# A nanobody against a Dyadobacter lipocalin-like protein

A methionine on one of the target's loops stands out at this site, with four side chains of the starting nanobody gathered around it. The target is a lipocalin-like domain-containing protein from Dyadobacter, possibly a single domain of it. All structures and outcomes here come from computer prediction, with nothing measured at the bench.

Target sequence: MTMKRSITTIFRNACMVGALFMFCSITSCGKSEVDPETDDTEQTGTFKIDGVEYKGKTSVQTFTNGNYSILCENDSPYKFIQITFHSKAEAEKGGTFKAEDYKMDIPSGSANVGIDGNTYNPDGNSVIIVSGKKITLSTLKLNQTGGGTKTATIQSAAISF

Starting nanobody: QVQLVESGGGLVQPGGRLRLSCAASGFTFSNALMQWYRQSPGTERELVAAINDNGDWTDYGDSVKGRFTISRDNAKTTVYLEMNSLKPEDTATYYCSARQRVAEYWGRGTQVTVSS

Structure prediction before any mutation:
């Protein structure tokens, strides 16, 4: 009689449902425990900043204000590029986006680009192109916002998401 | 573990002022974008103000521009919201938020009530 296995499975499921209920209750509207950890389809990108080539895995986030961000990280040495769009729907639809000054809410038709923990404004008229969930851009100069003095030049990026 | 703890909320008359604080721990505060959101019952959270890592760039929602001032003290790992000329429409729970790359962290909120 194999009732032991069934009882253990039921209690494990009940415990997992109970624990999952607590986490689901905490995150019930967002289901964040399902989403933040991974997309099983590995996405990657390449980018060149100040003459140095980088590559790495891509991750994504929809922030609470609806802005949608794509991050590509090179592990060693650590470096990243991050592109933030007005919305997930806009980024996935694709098209040509204005390289926009840093704003707390990125406007429709625009994207902002960052390369470290600082905030940056683009210098010049470069655009950011998305087609088939792949971001491409060519030469984009970045100036740190406010009184900051950091600058950088992105020579290219090609980032799948 | 990341913690954001808001304080300084309360009951105030219209035209009054309050200063909110948010004490942060568990992450590199000096590399994070800090934000204030607010939410009234039955509404979505509204982005109120943002400040960059070194405090020299700020932005504000249209409804609070000119009345509210965000600031930060990186040595104390604290962000502030000075609220002047308060209106009944400013009544909300105010939340501190931090962004670091794609991570977004939240405090528990502090209640501000503007009523005569």
């Amino acid at each position: 009689m194999t009732m032991k296995r069934s009882i253990t499975t039921i209690f494990r499921n009940a415990c997992m449902v109970g624990a999952l209920f607590m986490f689901c209750s905490i995150t019930s509207c967002g289901k964040s425990e399902v989403d933040p950890e991974t997309d099983d389809t590995e996405q990657t990108g390449t980018f060149k900043i100040d003459g140095v080539e980088y590559k790495g895995k891509t991750s994504v986030q929809t922030f609470t204000n609806g802005n949608y961000s794509i991050l590509c990280e090179n592990d060693s040495p650590y470096k990243f590029i991050q592109i933030t769009f007005h919305s997930k729907a806009e980024a996935e639809k694709g098209g040509t986006f204005k390289a926009e000054d840093y704003k707390m809410d990125i406007p429709s038709g625009s994207a902002n680009v960052g390369i470290d923990g600082n905030t940056y404004n683009p210098d010049g008229n470069s655009v950011i192109i998305v087609s088939g969930k792949k971001i491409t851009l060519s030469t984009l100069k970045l100036n740190q916002t406010g009184g900051g003095t950091k600058t950088a030049t992105i020579q290219s990026a090609a980032i799948s998401f | 573990q990341v913690q954001l703890v808001e304080s300084g909320g309360g009951l105030v008359q219209p035209g009054g002022r309050l200063r909110l604080s948010c004490a942060a721990s568990g992450f590199t505060f000096s590399n994070a974008l800090m934000q204030w959101y607010r939410q009234s019952p039955g509404t979505e959270r509204e982005l109120v103000a943002a400040i960059n890592d070194n405090g020299d760039w700020t932005d504000y929602g249209d409804s609070v521009k000119g009345r509210f001032t965000i600031s930060r003290d990186n040595a104390k790992t604290t962000v502030y919201l000075e609220m002047n000329s308060l209106k009944p429409e400013d009544t909300a729970t105010y939340y501190c938020s931090a962004r670091q790359r794609v991570a977004e962290y939240w405090g528990r909120g502090t209640q501000v009530t503007v009523s005569s």

Numbering runs sequentially along each chain and follows no antibody scheme. The methionine is target M104, met by binder L47, A50, W57 and D59. The binder's CDR2 also faces target T119 and the T145–G148 loop, while CDR3 lies across strand residues Q61, F63, L71, F80 and Q82. Each candidate is made from, and compared with, the baseline: the best design so far.

1. W57->Q, in CDR2, comes out behind in the prediction. The tryptophan rests against target Y102, K103, M104 and T145. Glutamine keeps only T145, adding a hydrogen bond to it, and binder L33 also loses its packing with Y102. One polar bond apparently cannot replace a broad ring that spans two loops.

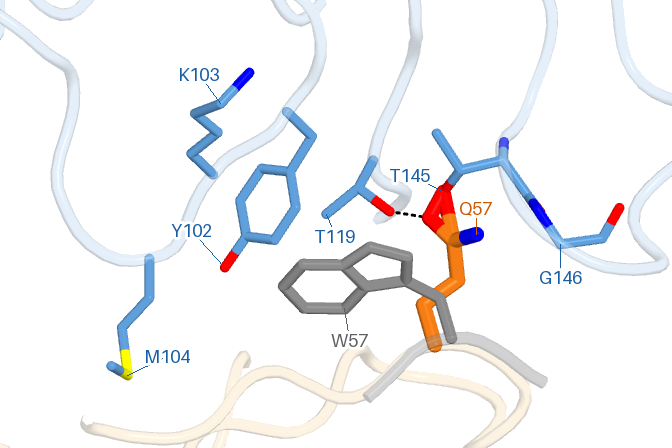
W57->Q near target Y102, K103, M104 and T145, with the old side chain gray, the new one orange and target residues blue. Each close-up shows one of several predicted models, with close polar atoms joined by dashes; the text goes by what most predictions agree on, which may be fewer bonds.

2. A103->G, in CDR3, falls far behind in the prediction. Alanine only grazes target F63, and glycine grazes F63 and Q61, which explains little. However, the binder shifts and its N52 loses a hydrogen bond to target T119. Glycine's extra backbone freedom may unsettle CDR3.

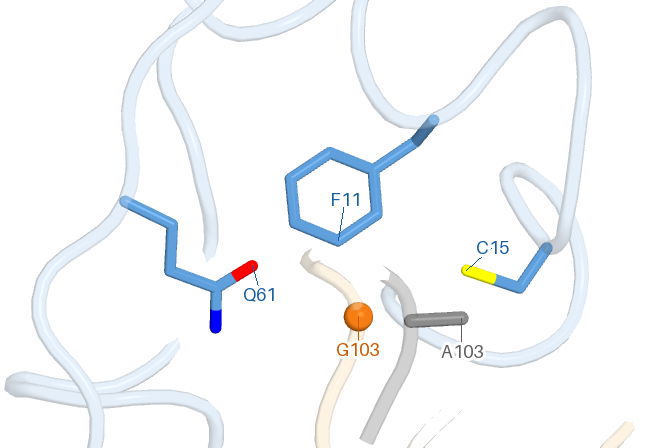
A103->G with target F11, C15 and Q61.

3. L33->I in CDR1 and D53->H in CDR2 together come out ahead in the prediction. Isoleucine only brushes target Y102 and T119, where leucine packed against Y102. Aspartate had scarcely reached target G117 and N118, but histidine lies against N118 and hydrogen-bonds to it. That new contact is the likelier source of the gain, though neither mutation is tested alone. Both enter the baseline.

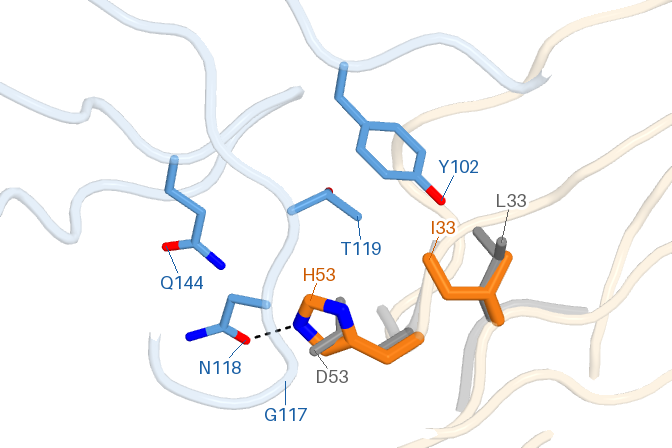
L33->I and D53->H with target Y102, G117, N118 and T119.

4. D56->K in CDR2, paired with A103->G, lands far behind, and the model cannot place the binder reliably. In the baseline, D56 sits against target G146 and hydrogen-bonds to the backbone of G147 and G148. A103->G is already costly by itself, so the charge reversal cannot be judged here.

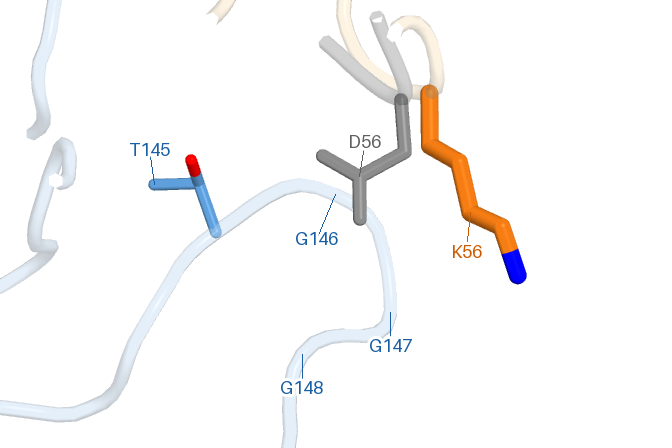
D56->K beside target T145 through G148.

5. With I33->V and the CDR3 mutation V102->S, the prediction puts the candidate far behind. Position 33 keeps its faint contacts. Binder V102 packs against target Q61 and L71 and makes a backbone hydrogen bond to Q61, whereas serine retains only the Q61 packing. Binder N52 also stops packing against target T119. Serine may be too short for this stretch of strand, although the two mutations are not separated.

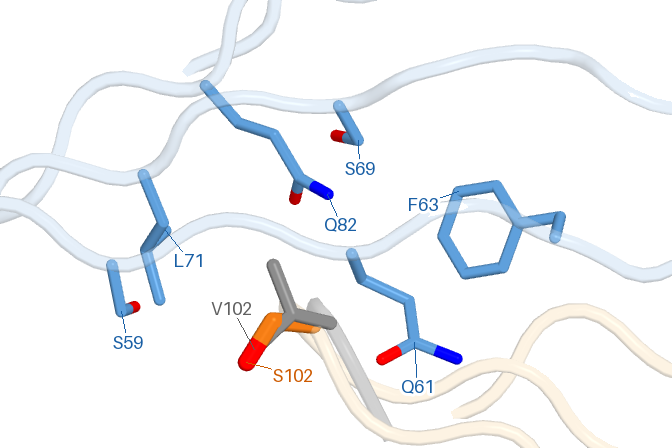
V102->S among target S59, Q61, S69, L71 and Q82.

6. E104->F, in CDR3, comes out far behind in the prediction. The glutamate lies against target F63 and T64 and hydrogen-bonds to both the side chain and the backbone of T64. A phenyl ring can make neither bond, which may be why no dependable binding pose emerges.

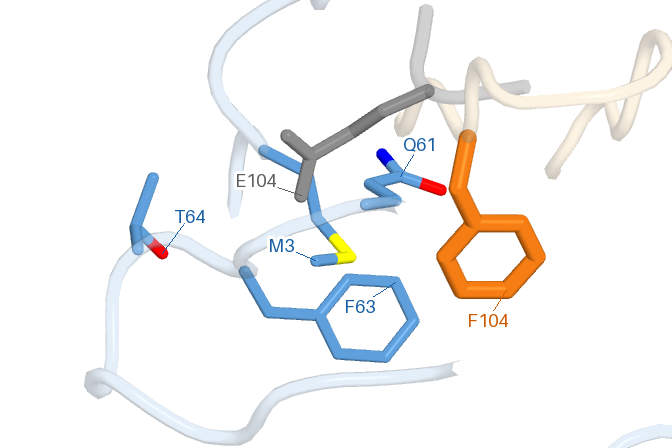
E104->F near target Q61, F63 and T64.

7. I33->F leaves the candidate far behind in the prediction. The ring does pack against target Y102, which isoleucine hardly reaches, but the binder moves. Its N52 loses packing with target T119, and its D56 loses the G146 contact and the bond to G147. The added bulk seems to displace CDR2.

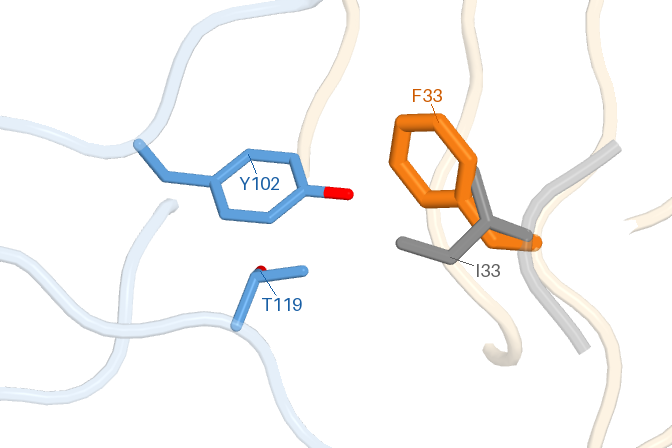
I33->F with target Y102 and T119.

8. E104->Q also ends far behind, with no convincing predicted complex. Glutamine has nearly the shape of glutamate but trades the charged carboxylate for a neutral amide. This suggests that shape alone is insufficient, and that the bonds to target T64 depend on a strong acceptor.

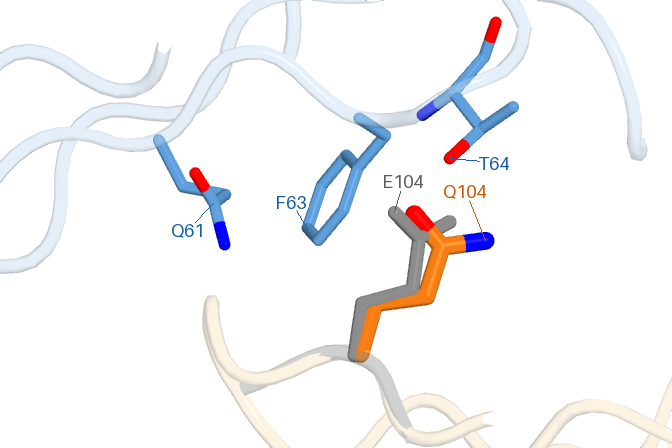
E104->Q laid onto the earlier design's pose, with target Q61, F63 and T64.

9. D56->L comes out about level in the prediction. Leucine still rests on target G146 but gives up the hydrogen bonds to the G147 and G148 backbone. Those bonds appear to add little, or nonpolar contact makes up for them. The baseline keeps D56.

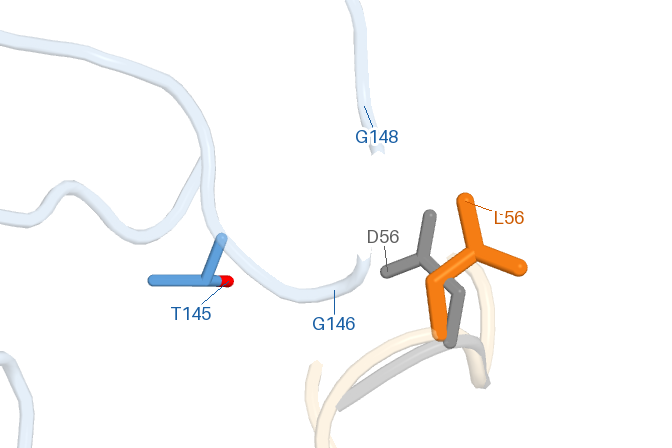
D56->L with target T145, G146 and G148, the old binder laid onto the new pose.

10. Combining I33->F with N54->D in CDR2 puts the candidate far behind in the prediction. Position 54 only skims target Q144 in either form. F33 again meets target Y102, the binder again shifts, and its N52 again loses packing with target T119. The phenylalanine could account for the whole result.

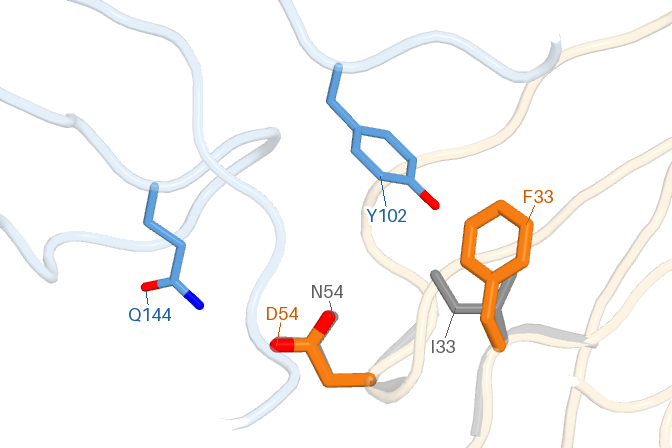
I33->F and N54->D with target Y102 and Q144, the old binder laid onto the new pose.

11. H53->S with D56->T comes out behind in the prediction. Serine exchanges histidine's packing and hydrogen bond with target N118 for a bond to the G117 backbone. Threonine keeps only the G146 contact, and the pose changes. Since leucine at 56 loses the same bonds without penalty, the missing histidine is the more probable cause.

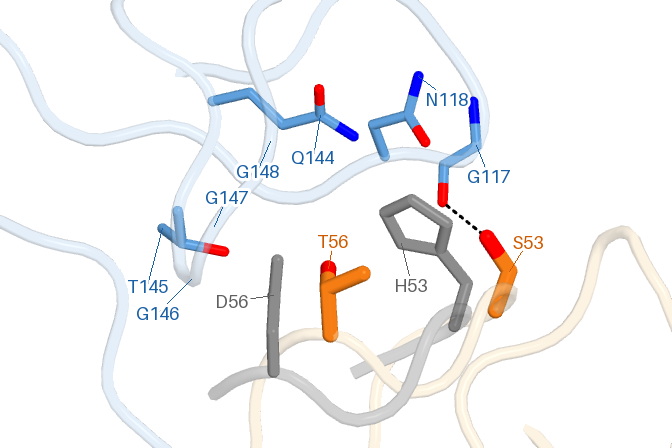
H53->S and D56->T with target G117, N118 and Q144 through G148.

12. For N31->K in CDR1 plus E104->Q, the prediction is far behind and gives no trustworthy pose. Binder N31 has only a marginal contact with target G117. E104->Q has the same effect alone, so little can be learned about the lysine.

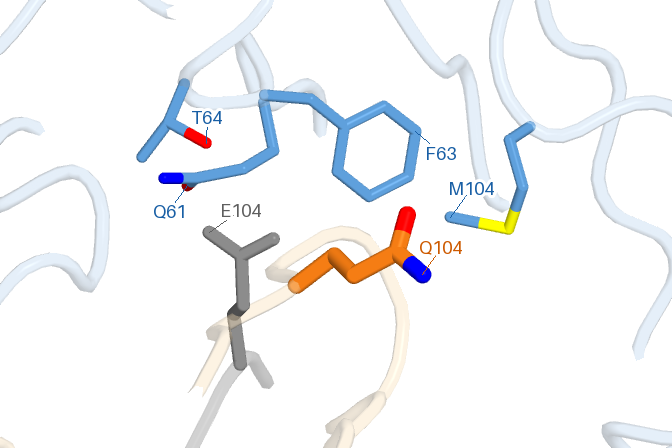
E104->Q with target Q61, F63, T64 and M104.

13. D59->S, in CDR2, comes out behind in the prediction. The aspartate packs against target M104, while the shorter serine holds no lasting contact. The binder settles differently: its I33, Q35 and R99 now reach the methionine, and its W57 loses target K103. The new contacts do not compensate, so D59 may help seat this target loop against W57.

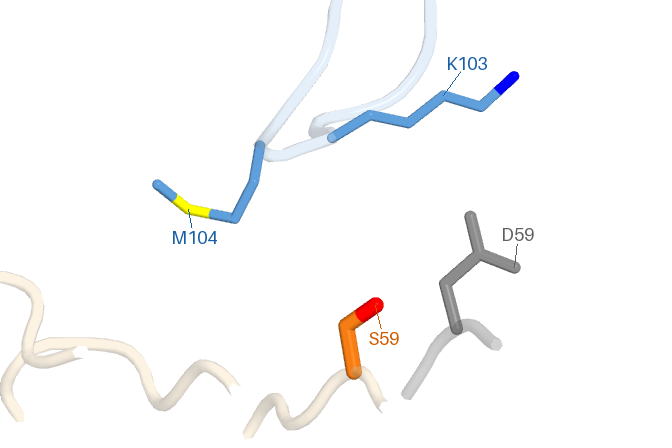
D59->S beside target K103 and M104.

14. N54->D together with R99->F in CDR3 drops far behind, and the model finds no settled complex. Binder R99 lies along target F63, while N54 is barely in contact with Q144. A rigid ring may be a poor substitute for the long, flexible arginine, but neither mutation is isolated.

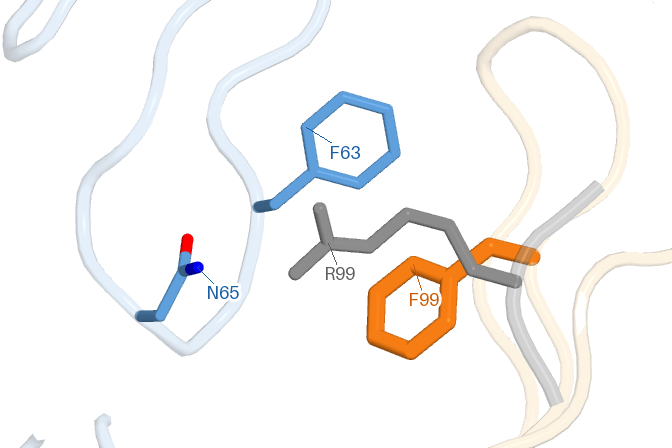
R99->F near target F63 and N65.

15. H53->N and E104->I come out far behind in the prediction, without a reliable pose. The pair removes both the histidine at target N118 and the carboxylate at target T64. The other results at binder position 104 suggest that the second loss could suffice.

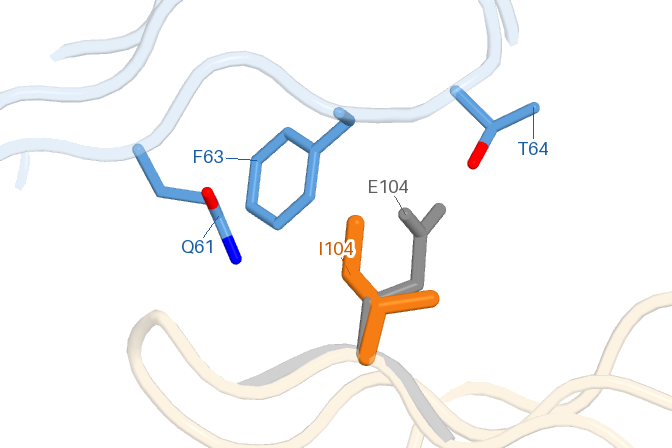
E104->I laid onto the earlier design's pose, with target Q61, F63 and T64.

16. V102->E with E104->D finishes far behind, and the predicted placement is again uncertain. Aspartate keeps the charge but, one carbon shorter, may not reach target T64. Glutamate at 102 brings a charge into valine's spot next to the nonpolar target L71. Either could be responsible.

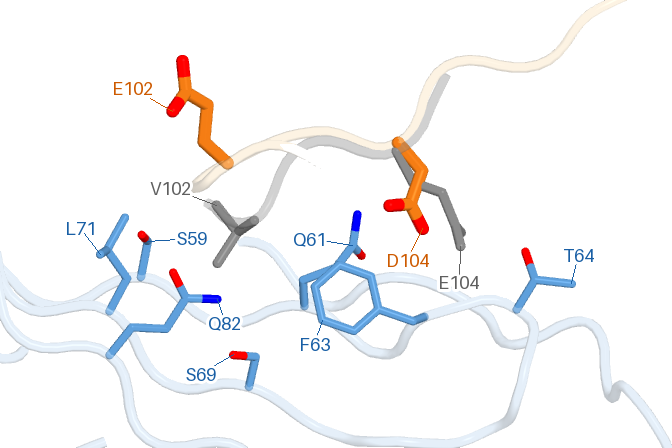
V102->E and E104->D laid onto the earlier design's pose, with target Q61, F63, T64 and L71.

17. N52->R in CDR2 and R101->V in CDR3 yield a candidate that is far behind in the prediction and has no credible pose. In the baseline, binder N52 hydrogen-bonds to target T119 and T145. Binder R101 stretches over target L71 and F80, bonds to Y78 and makes a backbone bond to Q82. Arginine may crowd the first spot and valine probably cannot span the second, but their shares are unknown.

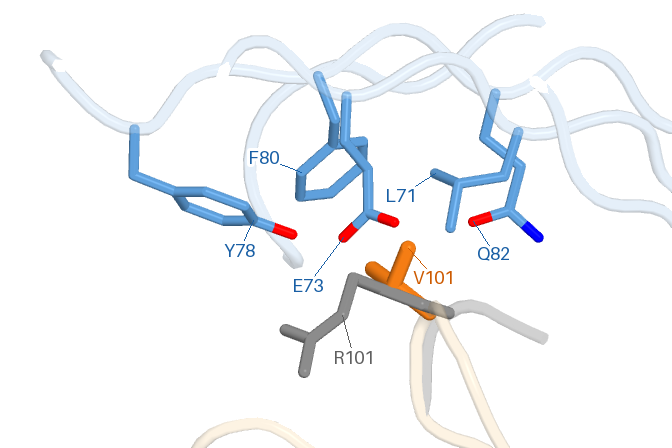
R101->V laid onto the earlier design's pose, with target L71, Y78, F80 and Q82.

18. V102->Q comes out ahead in the prediction. The pose adjusts, and glutamine keeps valine's packing with target Q61 and L71 and its backbone bond to Q61. It adds packing with S69, hydrogen bonds to both side chain and backbone of target S59 and S69, and a bond to Q82. Its length and neutral amide, both donor and acceptor, seem to engage polar groups that valine leaves unused. It joins the baseline.

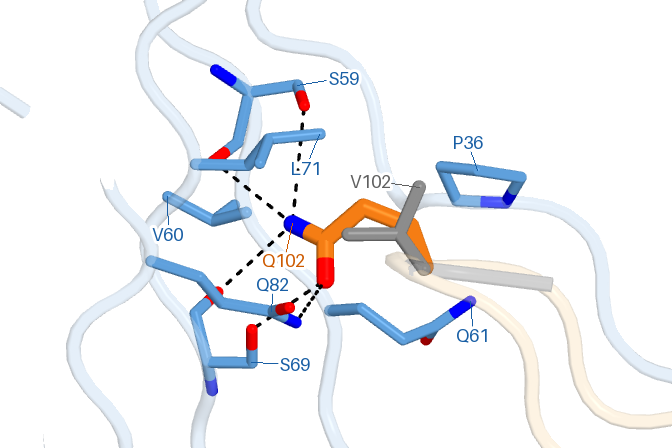
V102->Q among target S59, Q61, S69, L71 and Q82, the old binder laid onto the new pose.

The best design carries L33->I, D53->H and V102->Q. It comes out far ahead of the start in the prediction, with a confidently modelled interface.

Final nanobody: QVQLVESGGGLVQPGGRLRLSCAASGFTFSNAIMQWYRQSPGTERELVAAINHNGDWTDYGDSVKGRFTISRDNAKTTVYLEMNSLKPEDTATYYCSARQRQAEYWGRGTQVTVSS

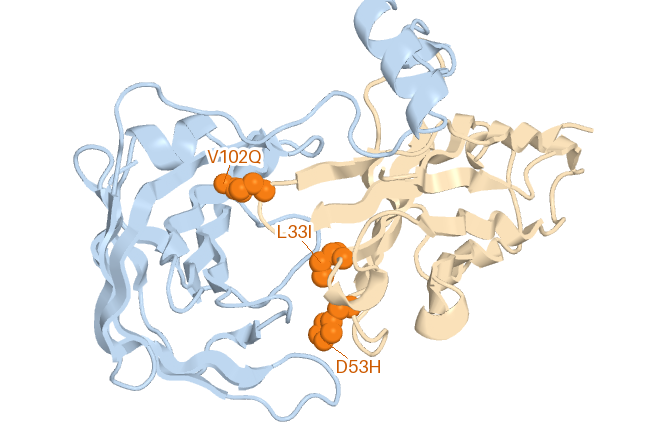
The final complex, with the target pale blue, the binder pale orange and side chains that differ from the start as orange spheres.

## What the target wants

Along the target's strands and the T64 loop, the predictions favor a CDR3 with glutamate at 104 to bond with T64, alanine at 103, and a long, neutral amide at 102 to reach S59, S69 and Q82. Binder R99 and R101 cover target F63, L71 and F80, though each is only replaced alongside another mutation.

At the target's Y102–M104 loop, they favor the broad ring of binder W57, with D59 beside the methionine and a medium aliphatic residue at 33. Histidine at 53 appears to suit target N118, next to binder N52 on target T119. Position 56 accepts either aspartate or leucine.

The predictions argue against replacing binder E104, even with glutamine, and against glycine at 103, phenylalanine at 33, glutamine at 57 and serine at 59. Serine at 53 or 102 also looks unfavorable, on the weaker evidence of paired mutations.